The target was a polymerase nucleotidyl transferase domain-containing protein from Fusobacteriaceae: MNKNEILKKLKENKNIFEEYGVEKIGLFGSYAFGKETSESDIDILIKLKKDKMYKNYCKTKYFLEDLFHKDIDLITINQFEQEYKTKVARDNRDKIRKEILESVIYV

The starting binder was a nanobody (VHH) of 116 residues: QLQLVESGGGLVQAGGSLRLSCTASGSTHDMGWFRQGPGKEREFVAVIILRNFMIYYVDSVKGRFTISRDNAKNTLYLQMNSLKSEDTAVYYCAAPGYKSYRVAYWGKGTRVTVSS

Predicted complex (target, then binder):
């Protein structure tokens, strides 16, 4: 399964993601760069409505794992908006955000 | 089969602090805390997802509780500050099952009682 097939399936299921409170969804990481291996997880970025975020995160993750028959690394944009108390945590957040935003392909 | 062992519960005055620990018998990428107060259903408290990357809290504990984990020791922590009587509950360590769509592994729980 390649980048284009993943993006197509994400687009086809936008109504279901909206029901789960997903406001934005995109592919990032090795699949987005075309550098995936057979052992690569599929990396998905979402933005969730604030209401029932953990429950909706779980519903979205379960649906994606069933859709692709693979483990999904599901990350929320909401995590980057969180305030972190230490410089180490803030620097790590910023590094991860940059890496994701450089590759992400929204549908 | 993952085993989860909690410790650190006890009796504390309102406004006080406690630190809960949970040691897992093996590696898992998600771990969290749930609690069950007297006469209530078990409710979500906090979770760490993708090791330490994403953290969620129930609104009632934000700013007061801090979840963390030591991945090398397979140990999850909950630092509980500014405790209120409403925080009185049995606290359960939790980890997802094979598909991570539900909690499949529960600890025995550790009791926290917050007195006024």
């Amino acid at each position: 399964m390649n980048k284009n097939e993943i993006l197509k399936k994400l687009k086809e299921n936008k109504n279901i993601f909206e029901e789960y409170g997903v406001e934005k969804i995109g592919l990032f990481g090795s699949y987005a760069f075309g550098k995936e291996t057979s052992e690569s997880d599929i990396d998905i970025l979402i933005k969730l409505k604030k209401d029932k975020m953990y429950k909706n995160y779980c519903k979205t993750k379960y649906f994606l794992e069933d859709l692709f028959h693979k483990d999904i690394d599901l990350i929320t944009i909401n995590q980057f908006e969180q305030e972190y108390k230490t410089k180490v945590a803030r620097d790590n957040r910023d590094k991860i955000r940059k890496e994701i935003l450089e590759s992400v392909i929204y549908v | 089969q993952l085993q989860l062992v909690e410790s650190g519960g006890g009796l504390v005055q309102a406004g006080g602090s406690l630190r809960l620990s949970c040691t897992a018998s093996g590696s898992t990428h998600d771990m969290g805390w749930f609690r069950q107060g007297p006469g209530k259903e078990r409710e979500f408290v906090a979770v760490i997802i993708l090791r330490n990357f994403m953290i969620y809290y129930v609104d009632s504990v934000k700013g007061r509780f801090t979840i963390s984990r030591d991945n090398a020791k397979n140990t999850l922590y909950l630092q509980m500050n500014s405790l209120k009587s409403e925080d009185t509950a049995v606290y359960y360590c939790a980890a997802p099952g094979y598909k991570s769509y539900r909690v499949a592994y529960w600890g025995k729980g550790t009791r926290v009682t917050v007195s006024s």

The site on the target combined helices, strands and loops. Its helical part included the aromatic residues Y54, Y57 and Y62, along with K61, E65 and D66. A strand ran from I72 to T76, with the acidic D73 in it and D41 and D43 nearby. Residues are numbered sequentially along each chain, not by an antibody scheme.

All structures and binding outcomes described here came from a structure prediction model, and none was measured. In each round, a script chose mutations and applied them to the best design so far.

## Round 1: I49Y + R102Y

The first round put tyrosines in place of binder I49 and R102. Neither had assignable contacts, because the model could not place the starting design with confidence. The variant underperformed in silico. It had no reliable pose either, so contacts could not explain the difference, and the starting design was retained.

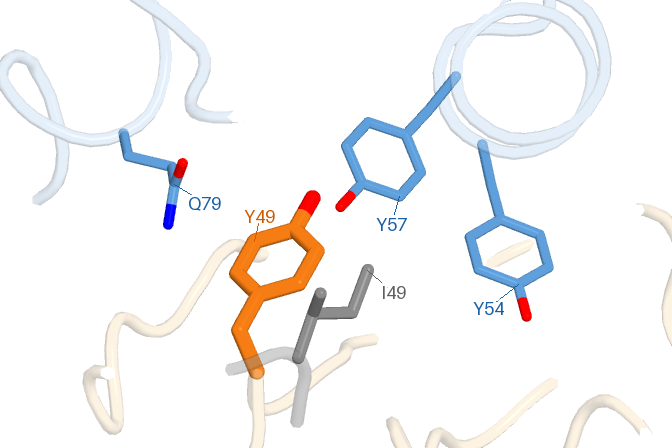
I49Y is shown with target Y54, Y57 and Q79, with the old side chain in gray, the new one in orange and target residues in blue. These views use one predicted model apiece and draw its polar contacts as dashes; the description keeps to bonds found in a majority of the models.

## Round 2: M54Q

M54Q exchanged a binder methionine, also without assignable contacts, for a polar residue of similar length. The variant was more likely to bind, by the model, and was carried forward. A defined pose emerged, in which binder Q54 hydrogen-bonded to the backbone of target L74 and T76, made a further hydrogen bond to T76, and rested against I75 and Q79. Its amide probably fixed the binder against the strand in a way methionine could not.

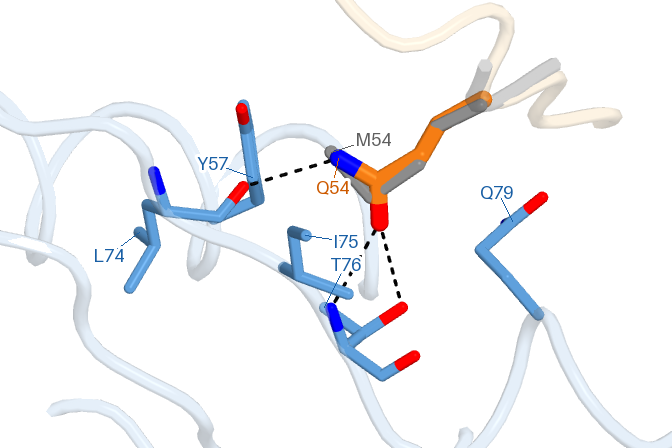
M54Q is shown with target Y57, L74, I75, T76 and Q79.

## Round 3: R51W

Binder R51, which formed a salt bridge with target D41, became tryptophan. This design underperformed by a wide margin in silico and was dropped. The model could no longer place it reliably, plausibly because a bulky, neutral ring had replaced a flexible cation beside an acidic surface.

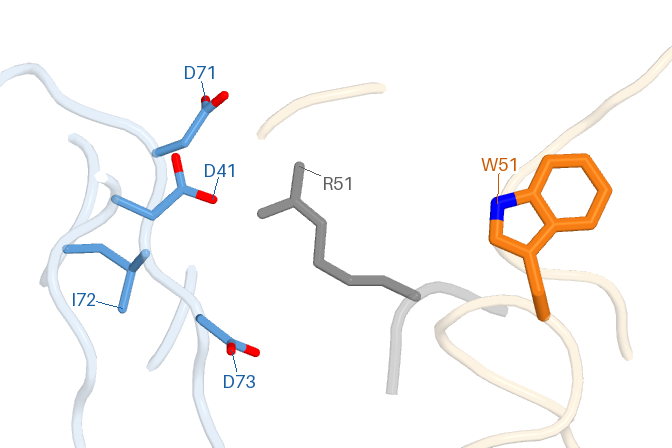
R51W is laid onto the earlier design's pose, beside target D41, D71, I72 and D73.

## Round 4: I49W + N52Y

Two larger aromatic residues were introduced together. Binder I49 had lain against target Y57, while N52 had hydrogen-bonded to target D73 and the backbone of L74. By the model, the variant was far less likely to bind, and it was discarded. No dependable pose remained. Crowding or lost hydrogen bonds could have been responsible, but neither mutation was tested alone.

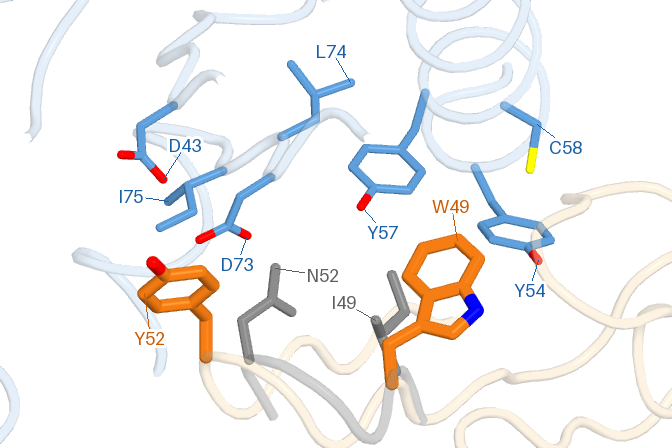
I49W + N52Y is laid onto the earlier design's pose, near target Y54, Y57, D73 and L74.

## Round 5: N52R + S100R

Arginines replaced binder N52, the partner of target D73 and L74, and S100, which had no consistent contact. The pair strongly outperformed the best design so far in silico, and both were kept.

Binder R52 formed salt bridges with target D43, D73 and E99 and packed against D73 and I96, whereas R100 found no regular partner. Elsewhere, binder F53 settled against target Y84 and A89, and Q54 lost one hydrogen bond to T76. A long cation reaching into an acidic cluster was the likeliest explanation, although this round did not separate the two mutations.

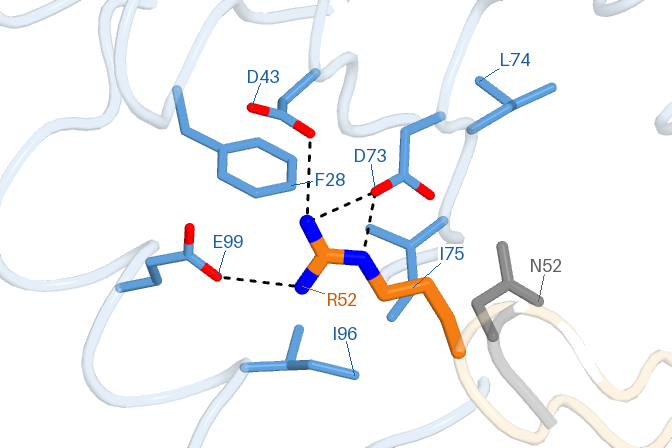
N52R is shown with target D43, D73, L74, I96 and E99.

## Round 6: F53I + Y98V

Two binder rings gave way to smaller, branched side chains. F53 had contacted target Y84 and A89, and Y98 had leaned on target K61. The variant was less likely to bind, by the model, and was set aside. Neither new residue held a contact, and binder R52 lost its packing against target I96. Binder Y101 gained packing with target Y62, and binder R51 no longer sat near the like charge of K61, but these changes apparently did not offset the losses.

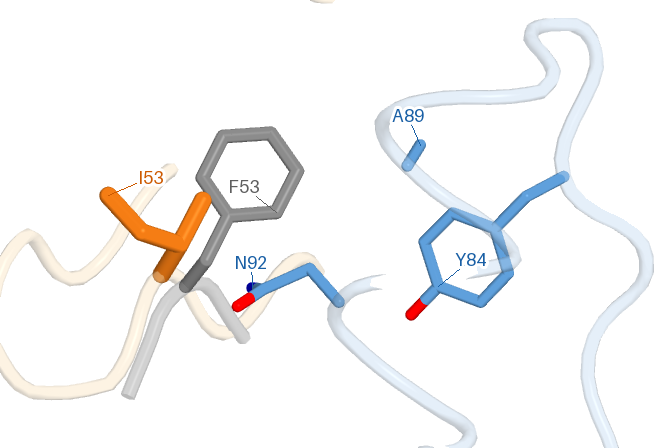
F53I is shown with target Y84, A89 and N92.

## Round 7: D30E

D30E lengthened a binder side chain that only grazed target Y54. The design performed about the same in silico, so D30 stayed. The glutamate reached far enough to hydrogen-bond to Y54, but that bond may have been worth little once the more flexible side chain had to be held still.

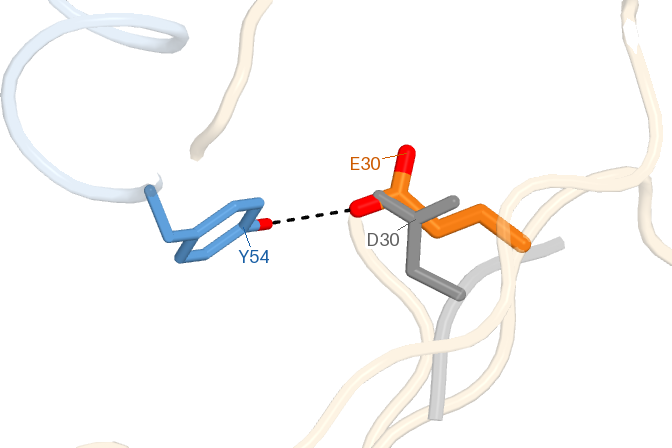
D30E is shown with target Y54.

## Round 8: I55N

Binder I55, whose backbone hydrogen-bonded to target Q79 and Q82, was changed to asparagine. The model rated the variant much less likely to bind, and I55 was retained. N55 made only glancing contact with the two glutamines, and binder F53 came away from target Y84 and A89. Although the bonds had come from the backbone, the branched, hydrophobic side chain probably helped hold that backbone in position.

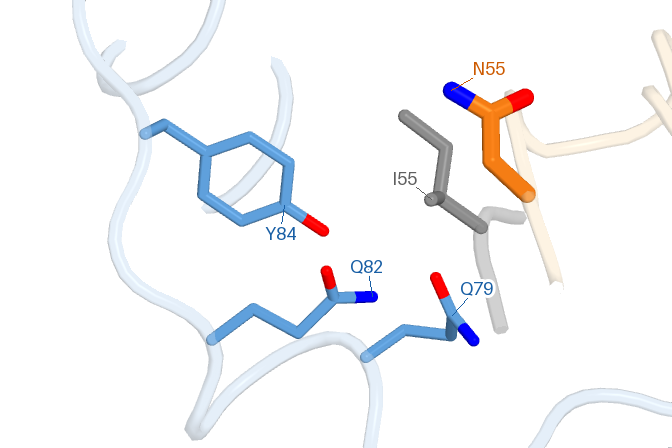
I55N is shown with target Q79, Q82 and Y84.

## Round 9: R52D

R52D reversed the charge of the binder residue that bridged target D43, D73 and E99. It underperformed severely in silico and was rejected. The model found no convincing pose, consistent with repulsion between the new carboxylate and the acidic cluster.

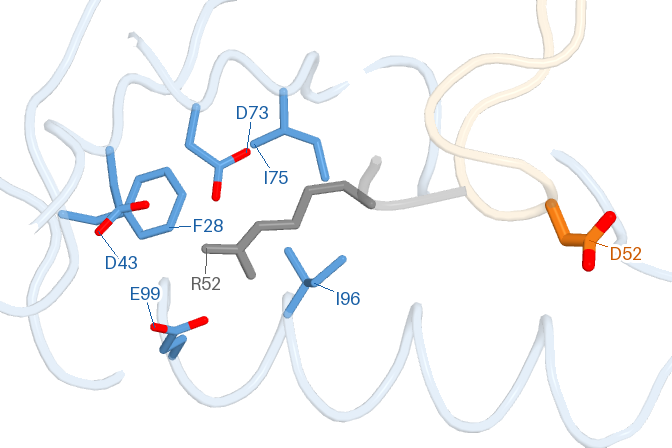
R52D is laid onto the earlier design's pose, among target D43, D73, I96 and E99.

## Round 10: R51F + F53Y

Binder R51 became phenylalanine and F53 became tyrosine. R51 had paired with target D41 and lain against D73, close to the positive K61, while F53 had touched Y84 and A89. The variant was less likely to bind, by the model, and was not kept. F51 merely brushed target D73, and Y53 only skimmed target R93. Any relief from repulsion by K61 seemed to be outweighed by the lost salt bridge and packing, though each mutation's share was unknown.

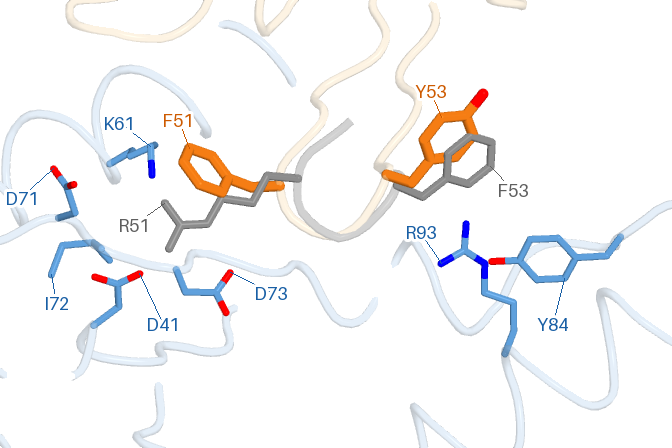
R51F + F53Y is shown with target D41, K61, D73, Y84 and R93.

## Round 11: Y56R

Arginine replaced binder Y56, which nestled among target M53, Y54, Y57 and T76 and hydrogen-bonded to T76. The mutation made binding far less likely, by the model, and was discarded. The binder no longer had a well-defined placement. This largely nonpolar patch probably suited a ring with a hydroxyl much better than a charge that would be costly to bury.

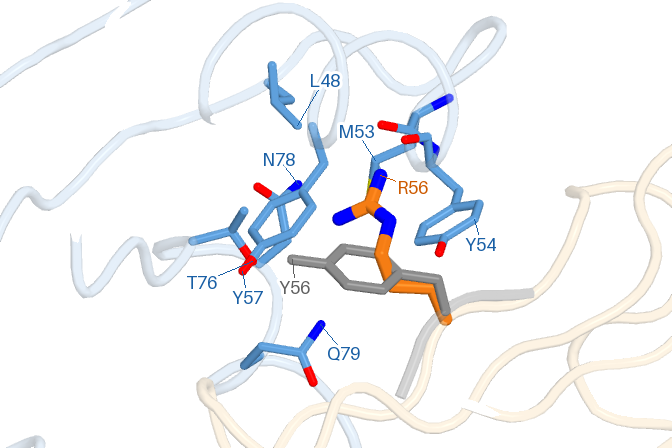
Y56R is laid onto the earlier design's pose, among target M53, Y54, Y57 and T76.

## Round 12: R52K

R52K preserved the binder's positive charge facing target D43, D73 and E99, but changed the group that carried it. The variant greatly underperformed in silico, and arginine stayed. K52 lay against target D73 and I75 without any salt bridge, and binder F53 lost its hold on Y84 and A89. Charge alone appeared insufficient, since lysine lacks the reach and the broad hydrogen-bonding edge of arginine's guanidinium group.

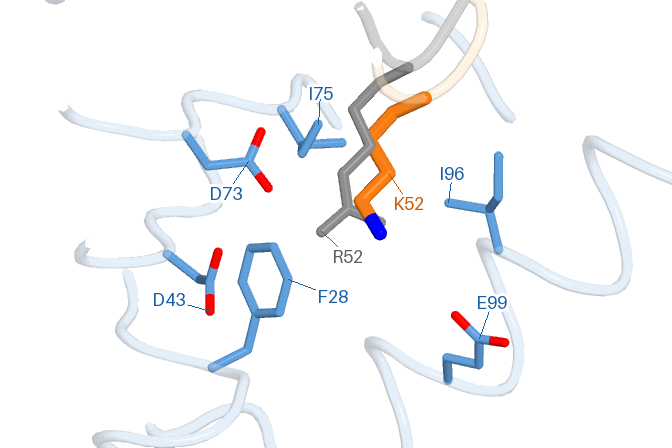
R52K is shown with target D43, D73, I75 and E99.

## Round 13: P96K

Binder P96, in marginal contact with target Y54, was changed to lysine. The variant outperformed in silico and became the best design so far. K96 packed along Y54 and hydrogen-bonded to target Y62.

The pose also shifted. Binder D30 gained packing and a hydrogen bond with target Y54, binder Y56 traded Y54 for N78, and binder F53 left Y84 and A89. Of its salt bridges, binder R52 kept only the one to D73, which R51 now shared. Lysine's long hydrocarbon stem and polar tip probably suited the two tyrosines, and removing proline may also have freed the loop to adjust.

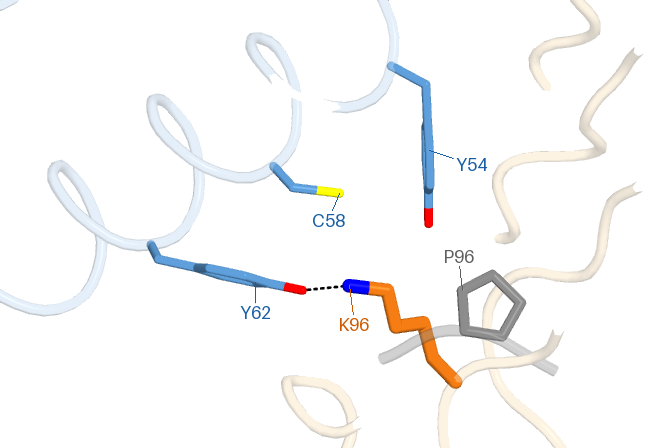
P96K is shown with target Y54, C58 and Y62.

## Round 14: R51K + Q54T

Both mutations shortened a binder side chain. R51 had bridged target D41 and D73, while Q54 had hydrogen-bonded to Y57 and the backbone of L74 and T76 and touched I75 and Q79. By the model, the pair was less likely to bind, and it was dropped. K51 kept the salt bridge to D41 but only packed against D73, T54 retained just the contact with Q79, and binder Y56 lost target N78. Thinner polar bonding at either position could have explained the decline.

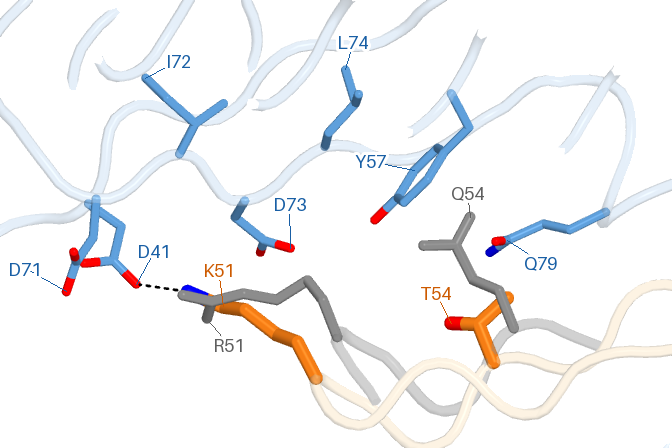
R51K + Q54T is shown with target D41, Y57, D73, L74 and Q79.

## Round 15: R52N + K99R

Binder R52, which bridged target D73 and touched I75, reverted to asparagine, while K99, with no lasting contact, became arginine. The variant underperformed heavily in silico and was rejected. N52 recovered its hydrogen bonds to target D73 and the L74 backbone, and R99 engaged nothing consistently. Binder Y56 lost its packing with target N78, as did K96 with Y54. The contacts suggested that neutral hydrogen bonds were a poor substitute for the salt bridge.

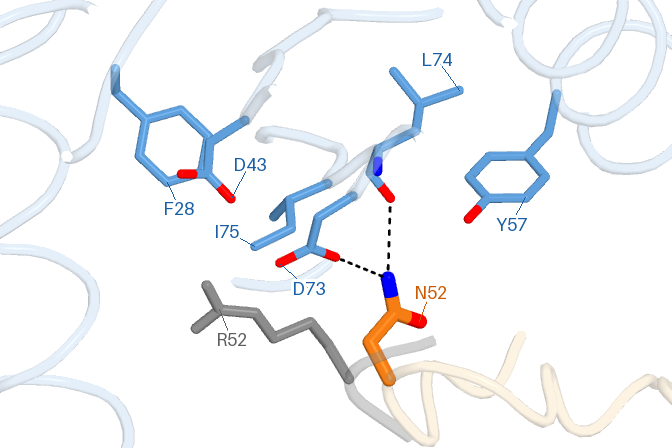
R52N is shown with target D43, D73, L74 and I75.

## Round 16: K99R

K99R was next made alone, at a binder position that had no stable partner on the target. The variant was about as likely to bind as before, by the model, and K99 was retained. R99 likewise stayed unengaged. This pointed to R52N as the main cause of the previous round's large decline.

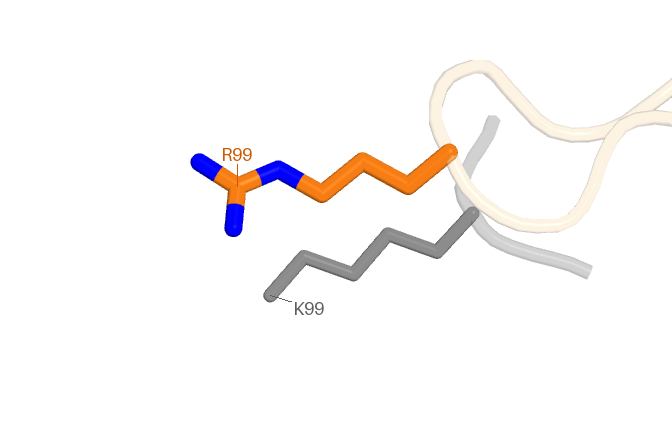
K99R is shown with no target residue close enough to be drawn.

## Round 17: V47P

Proline replaced binder V47, a framework residue resting against target Y54. The model judged binding much less likely, and the mutation was discarded. No trustworthy pose was found. Proline lacks a backbone NH and restricts backbone angles, so it may have distorted the strand that presented this face of the nanobody.

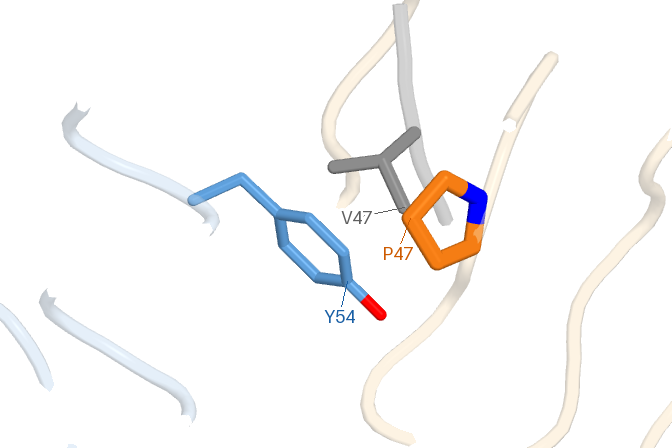
V47P is shown with target Y54.

## Round 18: A104Y

A104Y put a large ring where the binder's alanine had made no persistent contact. The design underperformed in silico and was not kept. Y104 packed against target Y54 and hydrogen-bonded to it, and binder Y56 regained contact with Y54. However, binder D30 lost both of its interactions with that tyrosine, and Y56 lost target N78. The new ring seemed to displace existing contacts at a net cost.

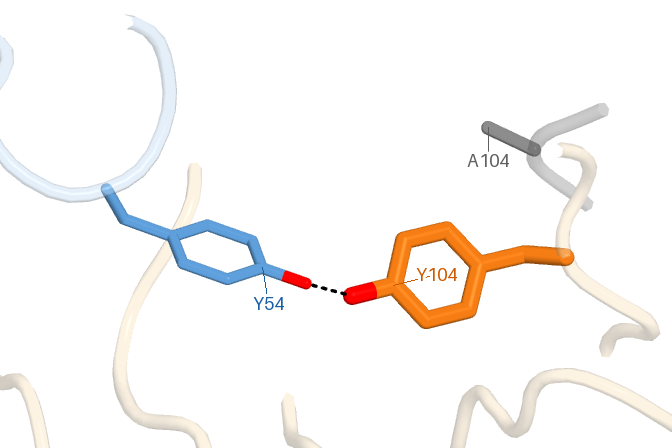
A104Y is shown with target Y54.

## The final design

The best design overall came from round 13 and carried N52R + M54Q + P96K + S100R: QLQLVESGGGLVQAGGSLRLSCTASGSTHDMGWFRQGPGKEREFVAVIILRRFQIYYVDSVKGRFTISRDNAKNTLYLQMNSLKSEDTAVYYCAAKGYKRYRVAYWGKGTRVTVSS

By the model, it was far more likely to bind than the starting nanobody, although its interface was predicted with only moderate confidence.

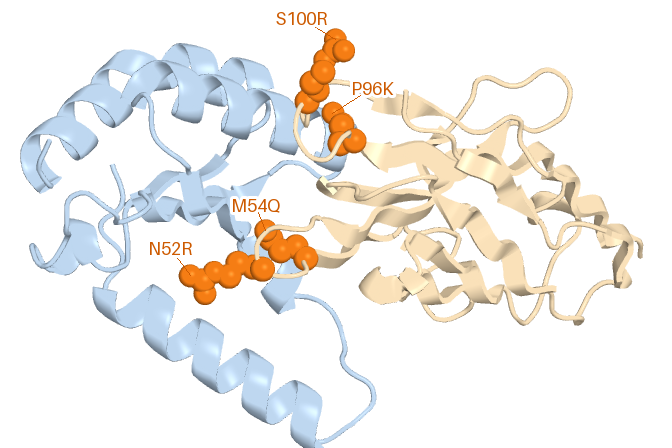
The whole final complex is shown with the target in pale blue, the binder in pale orange and the side chains that differ from the start as orange spheres.

## What the predictions favored

At the target's acidic patch around D41 and D73, the predictions favored arginine at binder positions 51 and 52. The evidence was strongest at 52, where even lysine fell far short. Along target L74 to Q82, they favored glutamine at binder 54 to bond with the strand backbone and isoleucine at 55, probably to support the local shape. Tyrosine at 56 supplied both packing and a hydrogen bond to target T76.

On the helical side, target Y54 was surrounded by binder D30, F44, V47, I49 and K96. Lysine was preferred to proline at 96, and either acidic residue served at 30. Binder Y101 and R102 met target Y62 and E65, R102 also paired with D66, and binder D59 paired with target K50, though none of these was tested alone. S100R was carried along without evidence of a benefit of its own.

The predictions argued against aromatic residues at binder 51, negative charge at 52, arginine at 56, proline at 47 and an extra ring competing for target Y54. They favored a binder that offered arginines to the acids, an amide to the strand backbone and close, largely nonpolar packing to the tyrosines.